Engineer: The target is a Bet v I/Major latex protein domain-containing protein from the 50 kb inversion clade.

Target sequence: MATSAIEKIEMDVPIKATPQQFYEVLCNKTHHISNVCPDIVKGIELHEGDWGTEGCIISWNYVFAGKTCISKQRIEDIDKENNKITFKVLGGDLLEDYKSFKFIMQTVPQREGSVVRWIVEYEKLNNNVPNPHSLFHLSVEVLKYVDAHLAPEDKK

Starting minibinder: MTYDEAKDELAERFADSEKGEPRYDGPDNLDAAFYRDPDDPNVYYYAVIRRDGDDAELEIYRITER

Backbone model:
Amino acid sequence: MATSAIEKIEMDVPIKATPQQFYEVLCNKTHHISNVCPDIVKGIELHEGDWGTEGCIISWNYVFAGKTCISKQRIEDIDKENNKITFKVLGGDLLEDYKSFKFIMQTVPQREGSVVRWIVEYEKLNNNVPNPHSLFHLSVEVLKYVDAHLAPEDKK
Amino acid sequence: MTYDEAKDELAERFADSEKGEPRYDGPDNLDAAFYRDPDDPNVYYYAVIRRDGDDAELEIYRITER
Repeated sequence: MATSAIEKIEMDVPIKATPQQFYEVLCNKTHHISNVCPDIVKGIELHEGDWGTEGCIISWNYVFAGKTCISKQRIEDIDKENNKITFKVLGGDLLEDYKSFKFIMQTVPQREGSVVRWIVEYEKLNNNVPNPHSLFHLSVEVLKYVDAHLAPEDKK
Repeated sequence: MTYDEAKDELAERFADSEKGEPRYDGPDNLDAAFYRDPDDPNVYYYAVIRRDGDDAELEIYRITER
């Protein structure tokens, strides 16, 4: 009825891993991410379905702004041909400020290495809610730790 | 590079940009800010100075808003 403002913020993060290697972790081995960056991601739990399947429901326990938060998400729009996947937030700390929130990730080849195309789409609950730019710090950290895990040529 | 060198490089690179918002709450060992592209109102840069003692790395990510 009323037109909600869907806002979109997009960022490209260079990585050394191949698009397929990186996508495999985010899509099929999501639960391994807490082993890769345990100071940031404390755990990831499967609630419904199976890892790497359309419609499964997972939750992340993560550290943001010095406190432990939770994000319950449904996995959507798995597109293996384009290395694309969506994490739609169903509940948790983000929905205290946002009416809707989803993360969209796509890995794309580059001349050297790859790029993670990281997108958030969201609706704020009200005009006092800031844009979620601070979540990009958290996102960059997680993505870079995953990349370092997959491409150990650099010191880890 | 040193932390001071990273800060100087950042200041020079974005001398013509308005510093954006929001600042984020992160670990004390990170400095992060958003800078507006002077020519494209839909483009921001997310700049991070990552410190380890006196050593630092400057990371800059291009962000597009709809």

Analyst: All structures and binding changes here are computed predictions, unconfirmed by measurement.

Engineer: How is predicted binding affected by the binder mutations R23F, Y44T, I63L and T64V?

Analyst: Very positively, making this variant the current lead. I63 packed against target M11, whereas L63 also reaches I9 and F136, plausibly filling that hydrophobic patch better. V64 keeps the backbone hydrogen bond to target E10, and positions 23 and 44 make no lasting contact before or after. Binder A32 and Y46 also gain packing, so no single mutation can take the credit.

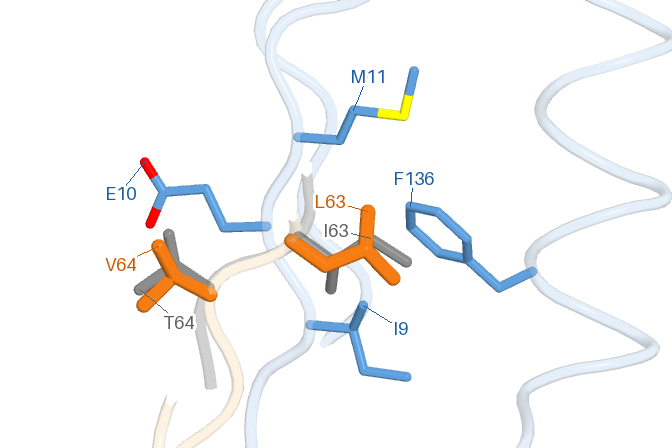
I63L and T64V beside target I9, E10, M11 and F136, with old side chains gray, new ones orange and target residues blue. These views use one predicted model apiece and draw its polar contacts as dashes; only those that persist from model to model count as bonds in the text.

Engineer: Tighter or looser binding after L58I and E65Q?

Analyst: Tighter, as modelled, so this becomes the current lead. Position 58 stays off the target. Residue 65 still packs on target I9, but trades its hydrogen bond to H133 for bonds to E7 and Y122. An amide can donate to E7, which a glutamate would tend to repel. The binder also shifts, so the gain may have several sources.

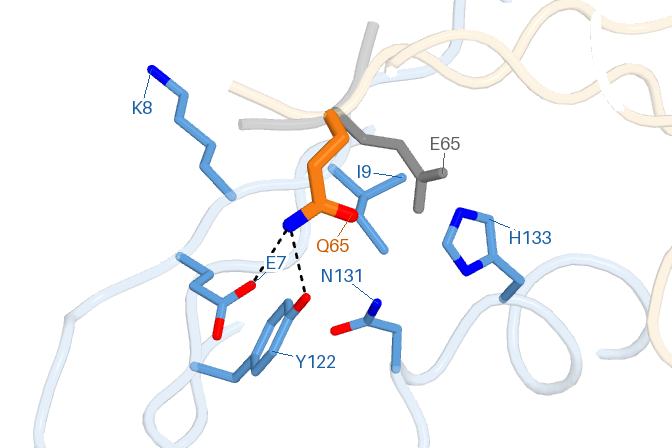
E65Q with target E7, I9, Y122 and H133.

Engineer: I need a binder at least as good as the current lead. Does Y24H with R50K clear that bar?

Analyst: No, it is predicted to fall far short. Y24 only grazed target A65 and H137, and H24 has no stable contact. K50 keeps the salt bridge to target E141 but sits near the positive K144, and that repulsion may contribute.

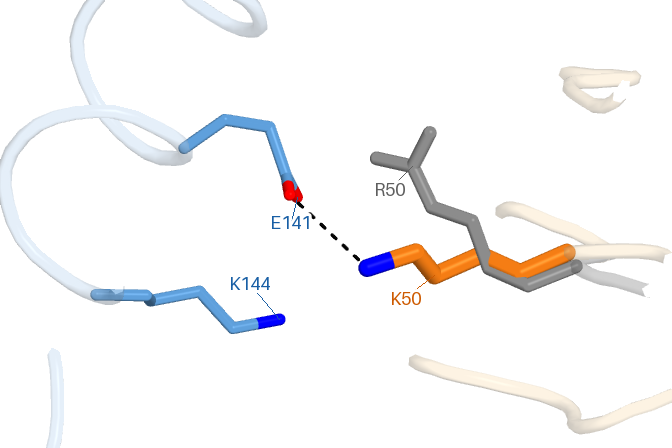
R50K with target E141 and K144, the old binder overlaid on the new pose.

Engineer: True or false: the F23I, Q65T variant binds less tightly than the current lead.

Analyst: True, much less tightly in the prediction. I23 packs on target S134 and H137, where F23 only brushed S134, and the binder shifts. T65 retains target I9 but loses the hydrogen bonds to E7 and Y122, probably because it is too short.

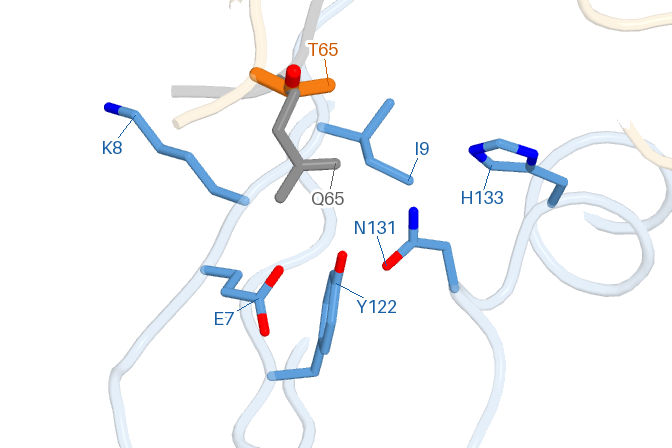
Q65T with target E7, I9, Y122 and H133.

Engineer: What do P22Y, N29G, F34V and V64P do to predicted binding?

Analyst: They weaken it greatly, leaving no reliable placement on the target. P22 and N29 had little contact, but F34 rested on target H133 and S134, and valine has less reach. Proline lacks a backbone NH and could disrupt the strand pairing between position 64 and target E10.

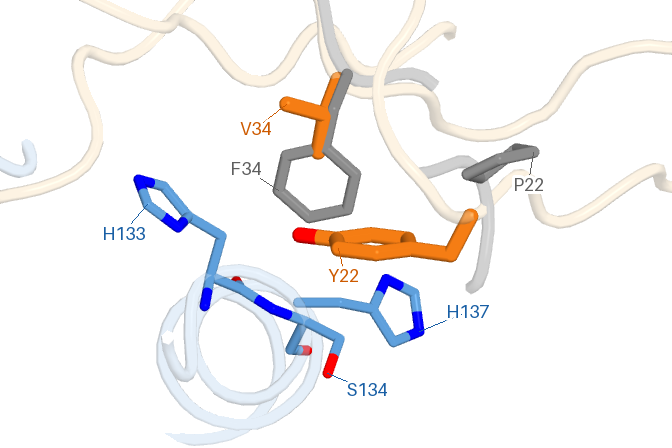
P22Y and F34V near target H133, S134 and H137, the variant overlaid on the earlier pose.

Engineer: Is binding tighter or looser with E21M and R62K?

Analyst: Neither, really, by the prediction, so the current lead stays. M21 loses a faint touch on target P130. K62 keeps arginine's charge and, like it, only skims target E10, M11 and D12.

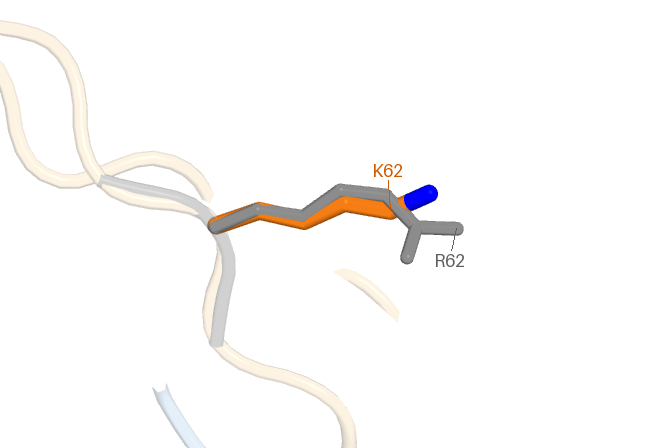
R62K, with no target residue close enough to draw.

Engineer: Is the N29L, A32S variant at least as good as the current lead?

Analyst: Yes, it is expected to roughly match it, without replacing it. N29 grazed target H137, while L29 packs on E141. Position 32 brushes target H137 either way. The added loop contact brings no evident benefit.

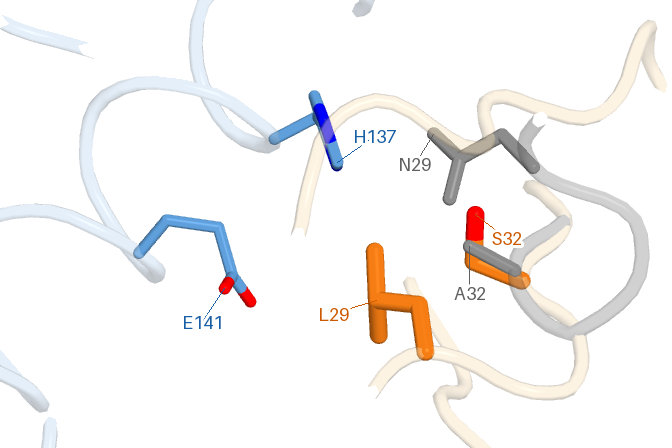
N29L and A32S with target H137 and E141, the old binder overlaid on the new pose.

Engineer: True or false: R62V with L63K loosens binding.

Analyst: True, predicted binding is far weaker, with no convincing pose. R62 was peripheral, but L63 nestled among target I9, M11, H133 and F136. Burying lysine's charge in that mostly nonpolar patch is the likelier problem.

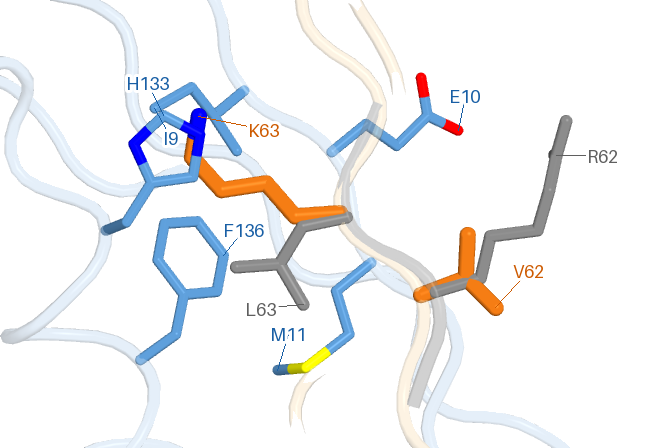
L63K and R62V near target I9, M11, H133 and F136, the variant overlaid on the earlier pose.

Engineer: How does predicted binding respond to F23V and Y61F?

Analyst: Very negatively. V23 packs on target H137 instead of brushing S134. Y61 lay against target M11, V13 and V140, while F61 keeps M11 and exchanges the others for P14. Binder L63 also loses target H133. Removing the hydroxyl may reseat the ring, though F23V could matter as much.

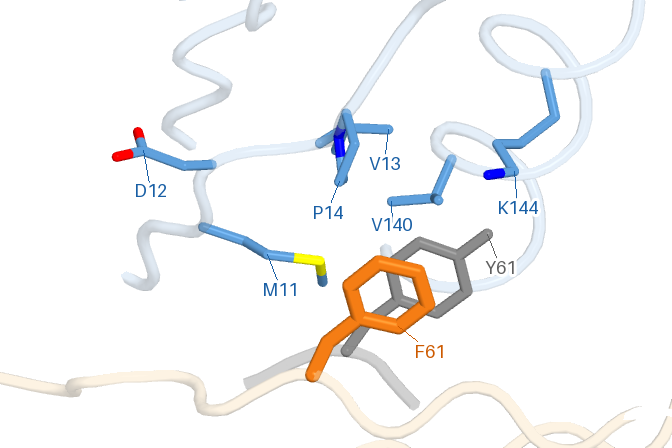
Y61F with target M11, V13, P14 and V140.

Engineer: Tighter or looser after E59D and V64L?

Analyst: Much looser in the model, which cannot place the binder with confidence. E59 hardly reached target K144, and V64 bonded to target E10 through its backbone, as leucine also could. The contacts don't explain this, although valine's stronger preference for strands might.

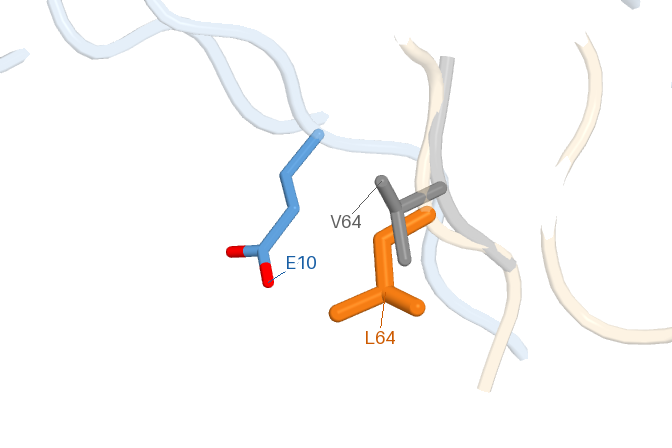
V64L with target E10.

Engineer: Does a variant with E21N, F23W, E59K and L63Q meet the current lead's standard?

Analyst: No, it is predicted to be far weaker and has no dependable pose. The old residues at 21, 23 and 59 made only glancing contacts. Q63 would put a polar amide against target I9, M11 and F136, a plausible cost, but the other mutations cloud the cause.

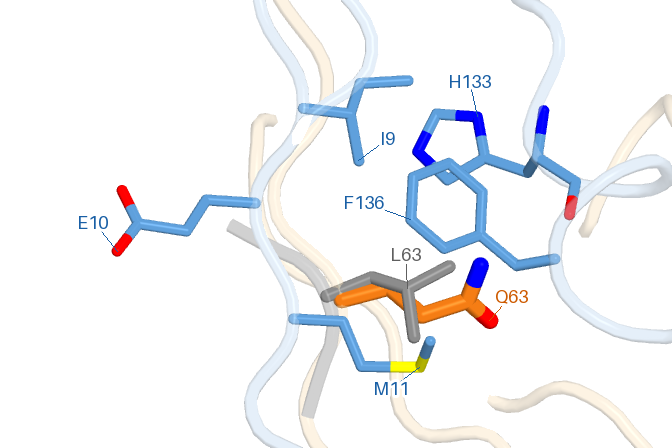
L63Q near target I9, M11, H133 and F136, the variant overlaid on the earlier pose.

Engineer: True or false: the P22Q, Y46L variant binds less tightly than the current lead.

Analyst: False, it is predicted to bind more tightly and becomes the current lead. Position 22 has no lasting contact either way. L46 still packs on target H137, giving up tyrosine's hydrogen bond to it and the contact with V140. Meanwhile, binder E21 gains a hydrogen bond to target S134, and binder A32 meets H137. A smaller side chain may let its neighbours settle closer.

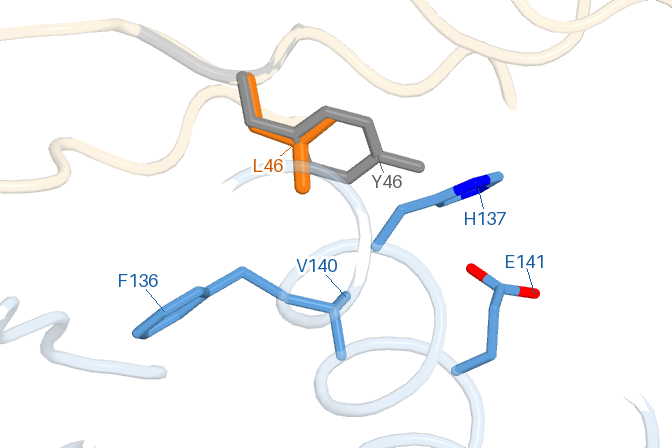
Y46L with target F136, H137, V140 and E141.

Engineer: How is predicted binding affected by F23S and L63F?

Analyst: Very negatively, and no trustworthy pose emerges. In the current lead, F23 packs on target S134 and H137, a surface serine could hardly cover. F63 stays hydrophobic but may be too bulky for leucine's place among target I9, M11, H133 and F136.

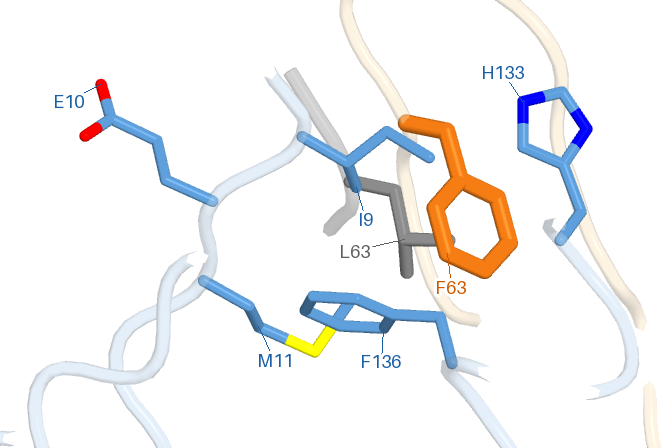
L63F with target I9, M11, H133 and F136.

Engineer: Tighter or looser with F34Y, L46V, V64S and Q65L?

Analyst: Far looser by prediction, with the placement uncertain. L65 cannot make glutamine's hydrogen bonds to target E7 and Y122, and S64 may weaken the strand paired with E10. Positions 34 and 46, which packed on the target's helix, change too, so the blame can't be assigned.

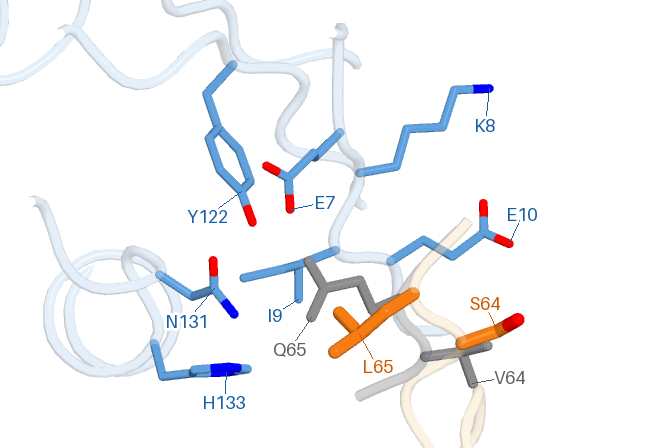
Q65L and V64S with target E7, I9, E10 and Y122.

Engineer: Does P27S with D31T at least equal the current lead?

Analyst: Yes, it surpasses it in predicted binding and takes over. Neither position, in a loop and the second strand respectively, holds a contact before or after. The interface offers no explanation, though an effect on the binder's own fold is possible.

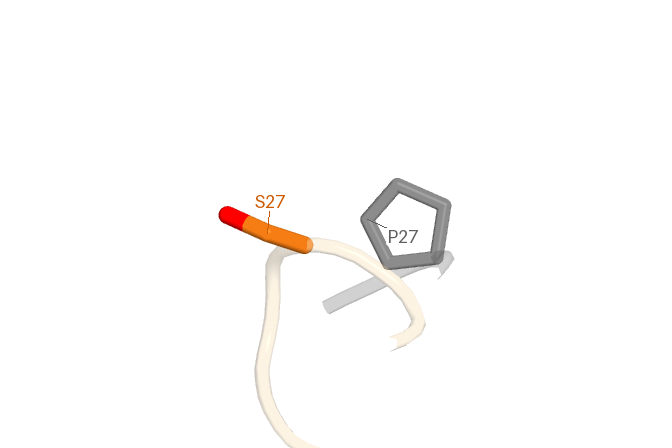
P27S, the old binder overlaid on the new pose, with no target residue close enough to draw.

Engineer: True or false: F23L with L46K weakens binding.

Analyst: True, and greatly so in the prediction, which gives no credible pose. In the current lead, F23 packs on target H137, and L46 on both H137 and V140. Lysine would bring a charge into that packing, and L23 lacks the flat ring, so either could contribute.

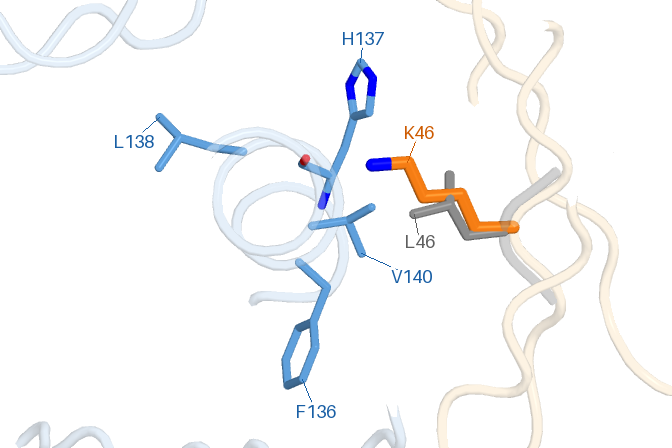
L46K near target F136, H137 and V140, the variant overlaid on the earlier pose.

Engineer: How do L46M, R50Q, Q65H and R66M affect predicted binding?

Analyst: Negatively. M46 adds packing on target F136, but Q50 and M66 give up the salt bridges to target E141 and E10, respectively. H65 bonds to target E7 but no longer to Y122, while M66 keeps the backbone bond to K8. The lost polar contacts probably outweigh the extra packing.

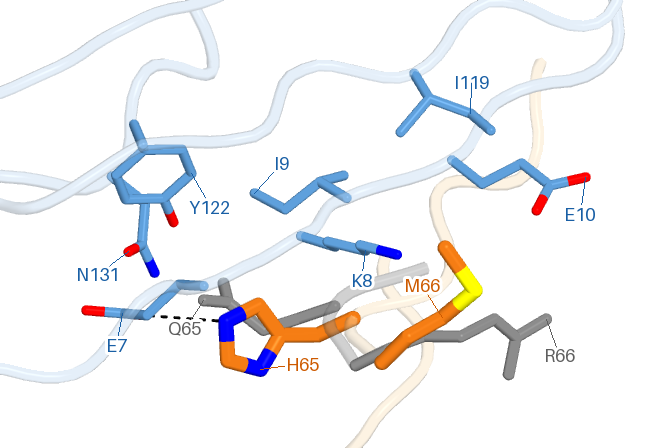
Q65H and R66M with target E7, K8, I9, E10 and Y122.

Engineer: Tighter or looser after F34Y and R62W?

Analyst: Much looser, as computed. Y34 still packs on target H133 and adds hydrogen bonding to H133's backbone and to H137, but loses S134. Binder L46 also loses target V140. W62 skims target E10, M11 and D12 as arginine did, though without its charge. New hydrogen bonds don't guarantee a gain.

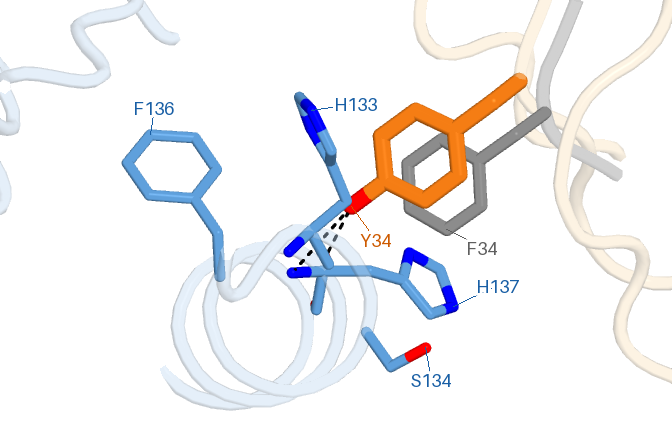
F34Y with target H133, S134, F136 and H137.

Engineer: Which design comes out best overall?

Analyst: The P27S, D31T variant, which also carries R23F, Y44T, I63L, T64V, L58I, E65Q, P22Q and Y46L. It is predicted to bind far better than the starting design, with a confidently modelled interface.

Its sequence: MTYDEAKDELAERFADSEKGEQFYDGSDNLTAAFYRDPDDPNVTYLAVIRRDGDDAEIEIYRLVQR

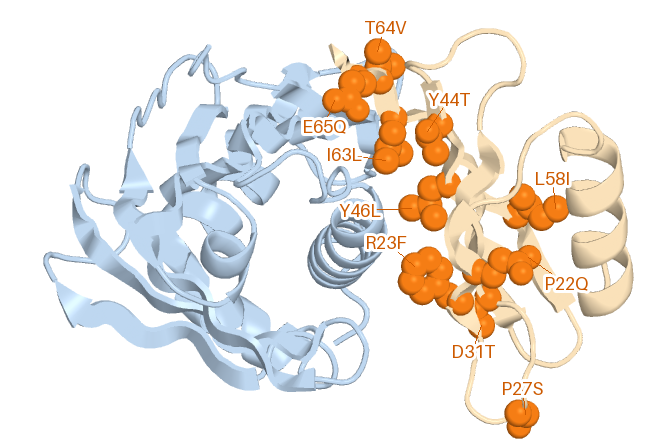
The whole final complex, target pale blue and binder pale orange, with side chains that differ from the start as orange spheres.

Engineer: What does this target want from a binder?

Analyst: The predictions favor a strand that pairs with the target's own, through backbone bonds from binder V64 to target E10 and binder R66 to K8. Along that strand, they favor leucine at 63 for the patch formed by target I9, M11, H133 and F136, tyrosine at 61 against M11, V13 and V140, and glutamine at 65 to bond with E7 and Y122.

Against the target's helix, they favor largely nonpolar packing from binder F23, A32, F34, T44 and L46, with E21 hydrogen bonding to target S134. Arginines at binder positions 50 and 66 complement target E141 and E10.

They argue against polar, charged or aromatic residues at 63, a charge at 46, proline in the pairing strand, and replacing F23, F34, V64 or Q65. Because every variant combines mutations, these preferences for single positions remain inferences.